# Fitting a nanobody to the polar surface of an archaeal RNA-binding protein

A polar protein surface is already well served by water, so a binder must make up for the hydrogen bonds it displaces while keeping like charges apart. That is the problem posed by this site on an RNA-binding protein from Candidatus Argoarchaeum ethanivorans, where strands and loops mix acidic, basic and aromatic side chains.

Target sequence: MCLSKVYFRENGMDKLVVEEATNITVDSDGAIEISSMFDENKSIHNYFIKEVDFIKSCTILGRKADI

Starting nanobody (VHH): QVQLVESGGGLVQAGDSLRLSCAASGRTSRVYAMAWFRQAPGKEREFVAAIILSSGRTYYADSVRGRFTISKDNAKNTVNLRMNSLKSEDTAIYYCAAFRDFVYSSGTVLSEADYWGQGTQVTVSS

Structure prediction before any mutation:
């Protein structure tokens, strides 16, 4: 089973948000909806997908308004 | 910095309605969401309702769904909480909060608020 970790990247540091994401969707208003295998789904606002690493199976979210 | 000022609290009877307002001022261009929290005596502060300012998307705690309505007034830079069918368990200090980002998971706000108001007391007598 292929699961992805999702992190926030803030000030050069990664903070784990979802350990076993099964699906990531970006809604028309920019919200990031994350489905999880063993955790409740999350709606994340004011972030964007900064990086997807297919070898490490991880996704990095950046903050849109970091200034 | 952002200043939040709540108003509209008071003493009401069970079954009554009440409208809370939160006015935001200062550097509000970075505020992405606004929310209401409440704290009853001897209890932890709990989430009540939230609204995403750009989209109007709303979130509610299960205990208030169907009774409370959060809305925004873009012209006045305010957020309102209409509270209908009030019960004695709704008695609390209600706090306005502002978020530069907002993370929500099934009734729980996982992100930390960046700004808080001073709170307004709501007391529901039987």
């Amino acid at each position: 089973m292929c699961l992805s970790k999702v992190y926030f990247r803030e000030n050069g540091m990664d903070k784990l948000v979802v350990e076993e994401a099964t699906n990531i969707t970006v809604d028309s208003d920019g919200a990031i909806e994350i489905s999880s295998m063993f955790d409740e789904n999350k709606s994340i606002h004011n972030y964007f997908i900064k990086e997807v690493d297919f070898i490490k199976s991880c996704t990095i979210l950046g903050r849109k308004a970091d200034i | 910095q952002v200043q939040l000022v709540e108003s509209g609290g008071g003493l009401v009877q069970a079954g009554d309605s009440l409208r809370l307002s939160c006015a935001a001022s200062g550097r509000t261009s970075r505020v992405y969401a606004m929310a209401w929290f409440r704290q009853a005596p001897g209890k932890e502060r709990e989430f009540v309702a939230a609204i995403i300012l750009s989209s109007g998307r709303t979130y509610y705690a299960d205990s208030v769904r169907g009774r409370f309505t959060i809305s925004k007034d873009n012209a006045k830079n305010t957020v309102n909480l209409r509270m209908n069918s009030l019960k004695s368990e709704d008695t609390a200090i209600y706090y306005c909060a502002a978020f530069r980002d907002f993370v929500y998971s099934s009734g729980t706000v996982l992100s930390e608020a960046d700004y808080w108001g001073q709170g307004t007391q709501v007391t529901v007598s039987s």

All structures and binding outcomes here are predictions, with no measurements behind them. Numbering is sequential along each chain and follows no antibody scheme. Each round makes replacements in the best design so far, called the reference. The first reference is the starting nanobody, which the model cannot place reliably on the target.

## CDR1 and the strand beside target N46

Round 1 pairs R30P in CDR1 with Y104Q in CDR3. The model suggests that the pair leaves affinity lower than before. Neither this variant nor the starting design has a dependable pose, so contacts cannot explain the decline. Both replacements are dropped.

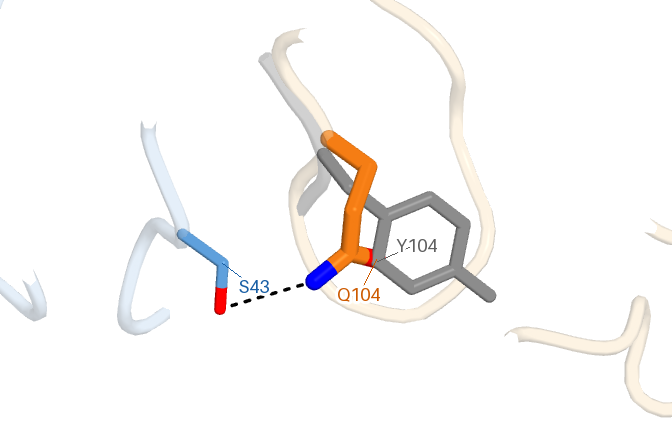
Binder replacement Y104Q near target S43, with the old side chain in gray, the new one in orange and the target in blue. These views use one predicted model apiece and draw its polar contacts as dashes; the text goes by what most predictions agree on, which may be fewer bonds.

Round 2 makes Y32S in CDR1. The predicted outcome, compared with the reference, is a large gain. The nanobody now takes up a defined pose, with S32 just grazing target N46. So faint a contact hardly explains the gain; perhaps the smaller side chain lets the loops settle in this particular sequence. Y32S is carried forward.

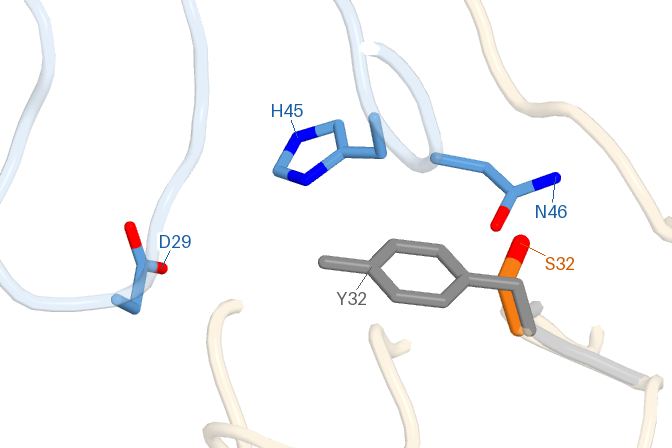
Binder replacement Y32S with target D29, H45 and N46.

Round 3 combines R30S with S32Y. For this binder, computed association is strongly disfavored relative to the reference. The light contacts of R30 with target A65 and I67, and of S32 with target N46, give way to an uncertain placement. Restoring tyrosine may be enough to cause this, since it undoes round 2, but the share due to R30S is unknown. The reference stands.

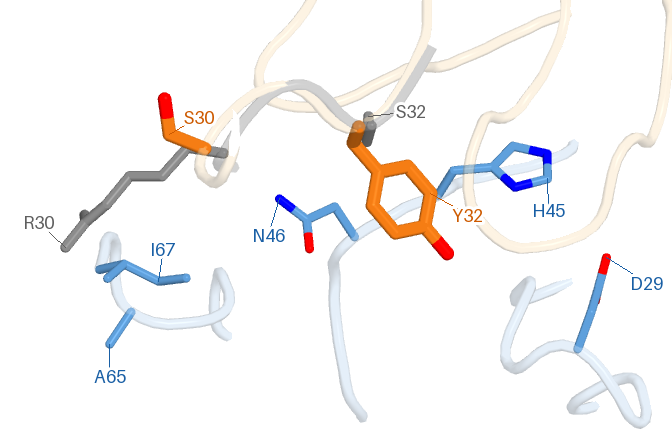
Binder replacements S32Y and R30S with target D29, H45, N46, A65 and I67.

Round 4 couples S32Y with V109S in CDR3. The pair is expected to leave the nanobody binding about as tightly, and it is not adopted. Y32 rests against target H45 and N46, where serine only brushed N46, and binder Y59 gains contact with H45. Binder D101 loses its hydrogen bond to target N46, which may offset the added packing.

Neither residue at position 109 keeps contact with the target. Yet V109S alone separates this well-placed variant from the starting design, suggesting that it indirectly helps a binder with Y32 to fit.

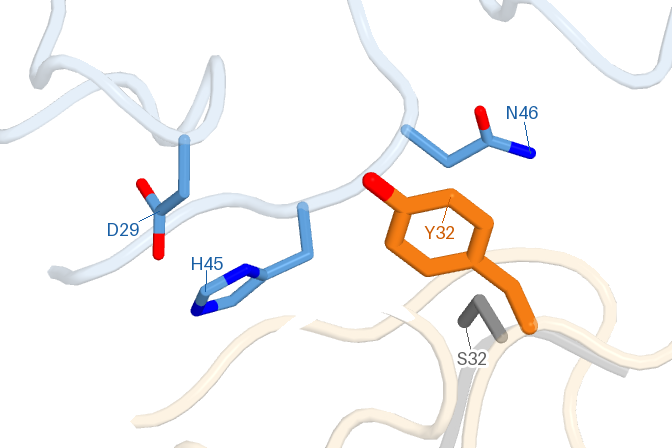
Binder replacement S32Y with target D29, H45 and N46.

Round 5 introduces S32P, and what you get is a decline in predicted binding. Proline lies more fully against target N46 than serine does, but binder D101 now sits near target E10, another negative charge. That repulsion, or proline's restriction of the backbone, may outweigh the closer fit. Serine stays.

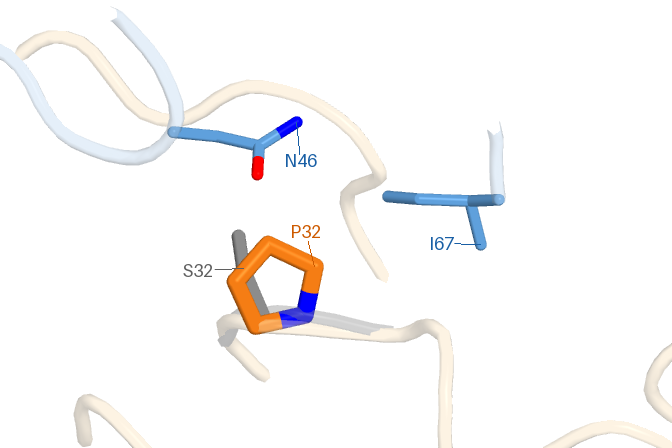
Binder replacement S32P with target N46 and I67.

## CDR2 and CDR3 along target residues 40 to 46

Round 6 makes I52V in CDR2 and Y104R in CDR3. The model suggests that they leave affinity far lower than before. In the reference, I52 leans on target H45, and the backbone of Y104 hydrogen-bonds to that of target S43. The variant has no reliable pose. Valine shortens a nonpolar side chain and arginine puts a charge beside a backbone pairing, so either could be responsible. Neither is kept.

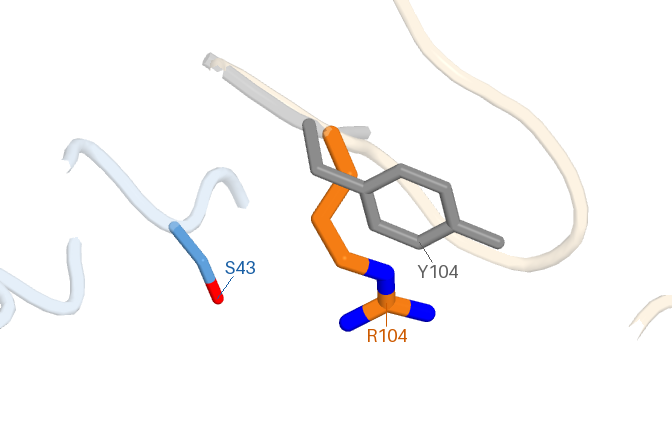
Binder replacement Y104R with target S43.

Round 7 makes S105P in CDR3. Set against the reference, the computed outcome is a large loss. S105 hydrogen-bonds to the backbone of target N41, whereas the proline variant cannot be placed with confidence. Proline has neither a hydroxyl nor a backbone NH, and its ring limits the shapes a loop can take, which plausibly suits this polar contact poorly. The reference is unchanged.

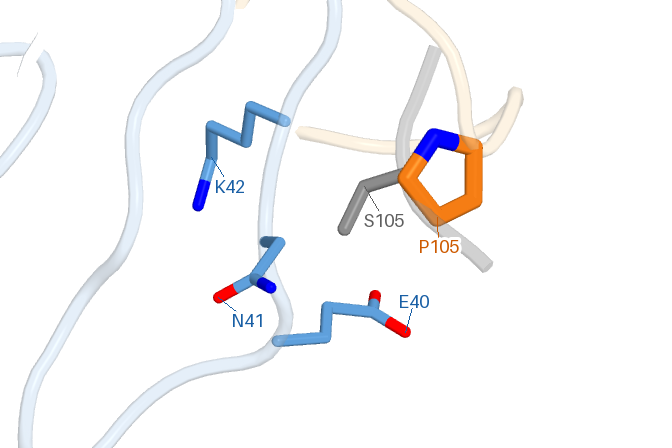
Binder replacement S105P with target E40, N41 and K42.

Round 8 brings R100V and S106G into CDR3. For the binder carrying both, modelled association is favored over the reference. R100 holds a positive charge near target R63; valine removes it while preserving the hydrogen bond from the binder backbone to target N46. S106 lies against target E40, whereas glycine only skims E40 and N41.

Elsewhere, binder S105 gains contact with target K42, although binder D101 approaches the like charge of target E10. Relief of repulsion at position 100 and a more pliable loop are both reasonable explanations, and this round cannot separate them. Both replacements enter the reference.

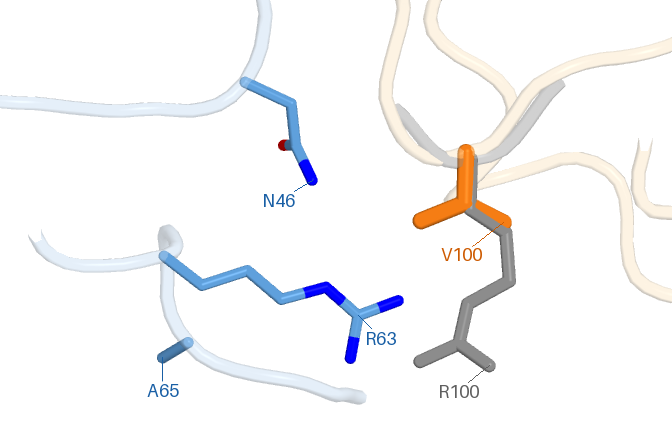
Binder replacement R100V with target N46, R63 and A65.

Round 9 combines F102Y and S105R in CDR3. They are expected to leave the nanobody binding much less tightly. In the reference, F102 meets target H45 through both backbone hydrogen bonding and packing, while S105 bonds to the backbone of target N41 and touches K42. No dependable pose survives the changes. Arginine might be repelled by that lysine, or the added tyrosine hydroxyl might fit poorly. The pair is discarded.

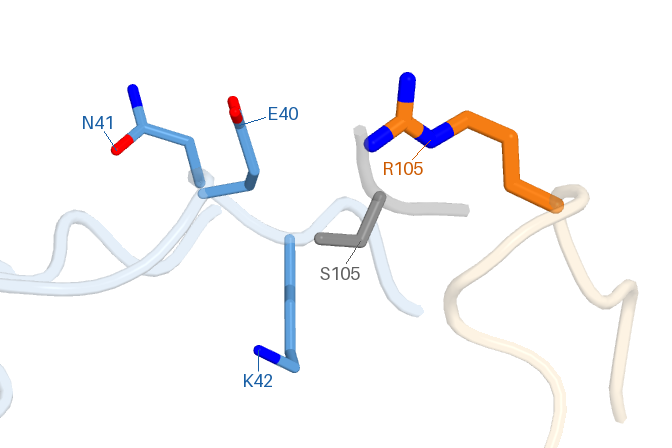
Binder replacement S105R, laid onto the earlier design's pose, with target E40, N41 and K42.

Round 10 introduces S111N farther along CDR3, and the result is an improvement in predicted binding. Neither serine nor asparagine makes a lasting contact with the target, so the interface offers no direct explanation. An effect on the loop's own shape is possible. S111N is carried forward.

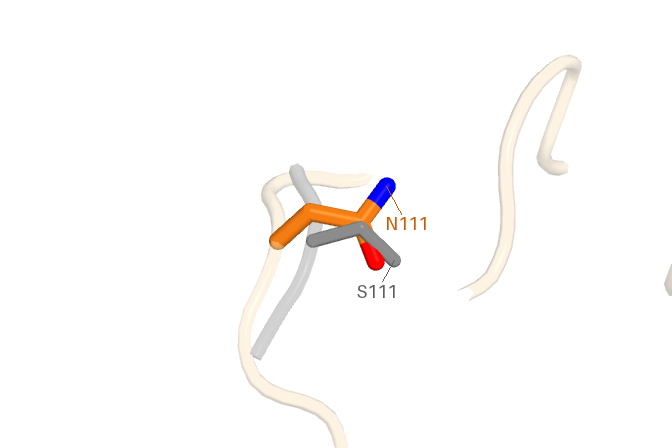
Binder replacement S111N, with no target residue close enough to be drawn.

## Around target H45, R63 and K42

Round 11 applies S32Y and V109S to a reference that now contains V100, G106 and N111. The model suggests that the pair leaves affinity higher than before. Y32 again turns a glancing contact with target N46 into packing against H45 and N46, while position 109 remains unengaged.

Binder D101 loses its hydrogen bond to target N46, and binder R30 loses a salt bridge with target D66. This time, however, D101 also escapes the nearby charge of target E10. That relief may help explain why a pair that makes no difference in round 4 pays off in this background. Both replacements are adopted.

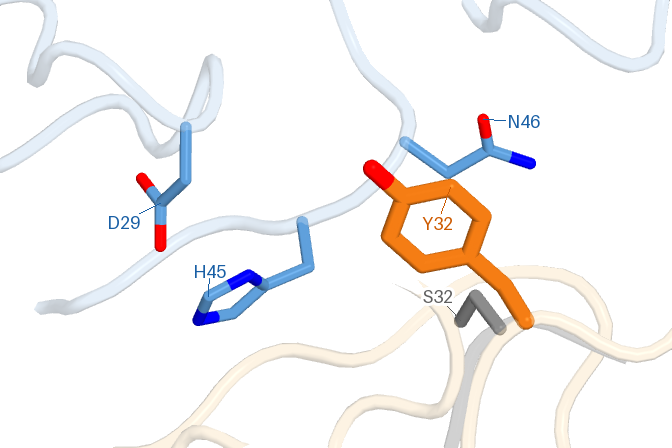
Binder replacement S32Y beside target D29, H45 and N46.

Round 12 pairs R30H with F102L. The predicted outcome, relative to the reference, is a large loss. R30 sits near the like charge of target R63, and F102 holds target H45 through backbone pairing and packing, but the variant has no trustworthy placement. A mostly neutral histidine should ease the repulsion, which points suspicion at the lost aromatic ring, though the pair cannot settle the matter. Neither is kept.

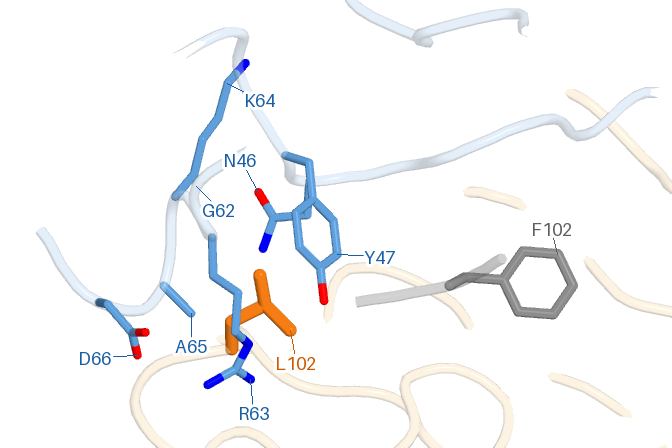
Binder replacement F102L, laid onto the earlier design's pose, with target residues including N46, Y47, R63 and D66.

Round 13 makes Y59E in CDR2 and D101N in CDR3. For this binder, computed association is strongly disfavored against the reference. Y59 lies across target S43 and H45 and hydrogen-bonds to H45, whereas glutamate finds no steady partner. N101 keeps contact with target Y47 and bonds to the backbone of target N46, but the salt bridge of D101 with target R63 becomes simple packing.

Binder R57 also gives up its salt bridge with target D29 while gaining a hydrogen bond to target S43. The new hydrogen bonds apparently fail to repay the lost aromatic contact and charge pairing. The reference stands.

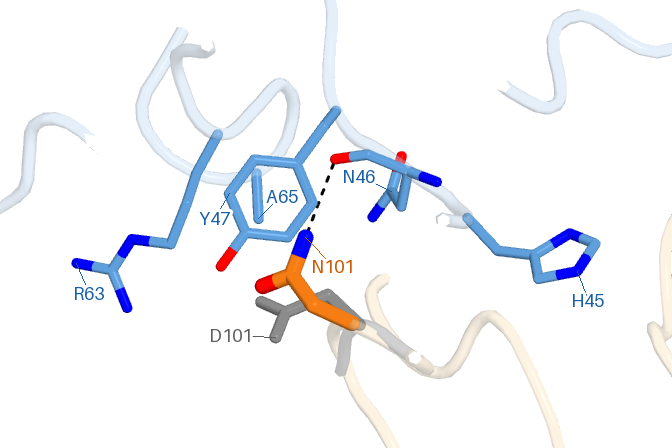
Binder replacement D101N with target H45, N46, Y47, R63 and A65.

Round 14 makes F102L alone. It is expected to leave the nanobody binding far less tightly. The pose in which F102 engages target H45 is no longer recovered with confidence, so this replacement does damage without R30H. Leucine has the same backbone groups, which suggests that the phenyl ring's size and flat shape help hold them in position. Phenylalanine stays.

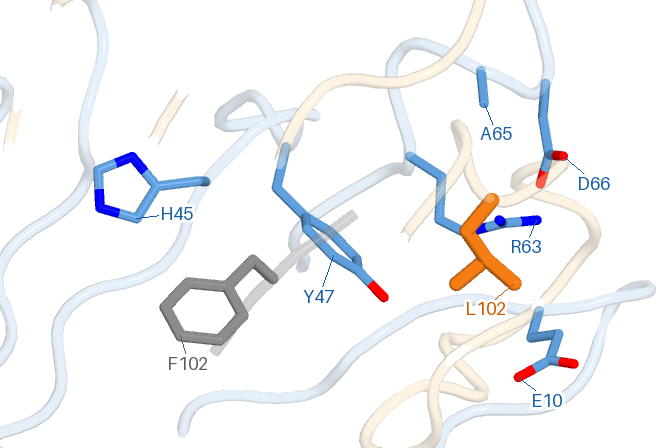
Binder replacement F102L, laid onto the earlier design's pose, with target residues including E10, H45, Y47 and R63.

Round 15 introduces S105P into the current reference, and what you get is a steep decline in modelled binding. Serine bonds to the backbone of target N41 and rests against K42; with proline, the placement again becomes uncertain. The changes adopted since round 7, including the neighboring glycine, evidently do not make proline acceptable. Serine is retained.

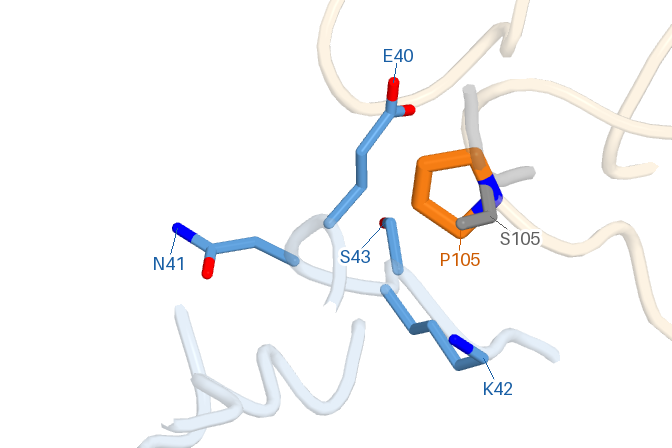
Binder replacement S105P with target E40, N41, K42 and S43.

Round 16 combines Y32N and I52A. The model suggests that they leave affinity far lower than before. Y32 and I52 both press against target H45. Asparagine instead hydrogen-bonds to target N46, and alanine scarcely reaches H45.

The changes spread through the binder: Y59 loses its packing with target H45, R57 its salt bridge with target D29, and V100 its backbone hydrogen bond to target N46. Binder D101 gains a hydrogen bond to target N46 and packing with R63. Uncovering H45 is a plausible cause of the loss, though neither replacement is isolated. Both are dropped.

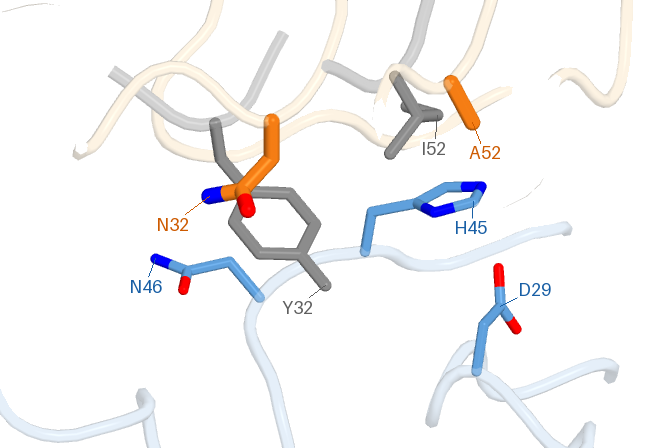
Binder replacements Y32N and I52A with target D29, H45 and N46.

## The interface as a whole

The best design is the one from round 11, with a confidently modelled interface and far better predicted binding than the start. It carries R100V, S106G, V109S and S111N, all in CDR3, while position 32 is back to its original tyrosine.

Final nanobody: QVQLVESGGGLVQAGDSLRLSCAASGRTSRVYAMAWFRQAPGKEREFVAAIILSSGRTYYADSVRGRFTISKDNAKNTVNLRMNSLKSEDTAIYYCAAFVDFVYSGGTSLNEADYWGQGTQVTVSS

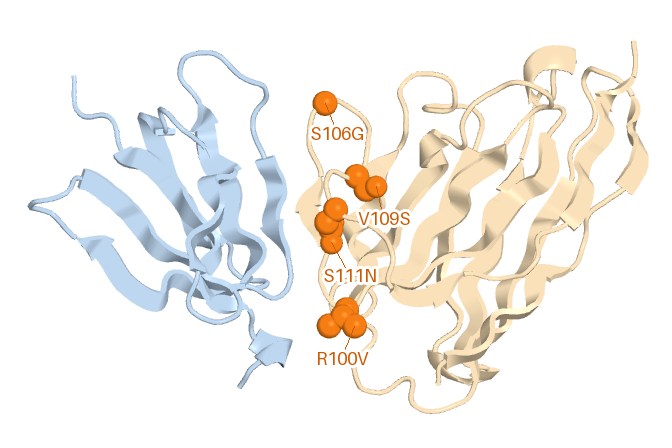
The final complex, with the target in pale blue, the binder in pale orange and side chains that differ from the start as orange spheres.

The predictions favor a CDR3 that runs along the target's strand, pairing the backbones of binder F102 and Y104 with target H45 and S43. Between them, nonpolar binder V103 covers target F8 and I44. Keep phenylalanine at 102 and a small hydrogen-bonding serine at 105, which reaches target N41 and joins binder L110 against target K42. Tyrosine is the safer choice at 104, although its alternatives appear only in paired replacements.

They also favor surrounding target H45 with bulky aromatic or aliphatic side chains, here binder Y32, I52, Y59 and F102. Position 32 depends on context: serine does better alongside V109, while tyrosine works with S109. Complementary charges complete the site, with binder R57 facing target D27, D29 and E33, and binder D101 facing target R63. A neutral residue at binder position 100 is favored together with glycine at 106.

In the binder, the predictions argue against proline at 32 or 105, leucine at 102, and combinations that strip packing from target H45 or give up salt bridges. Positions 109 and 111 deserve attention as well, since serine and asparagine there improve predicted binding without any steady contact with the target.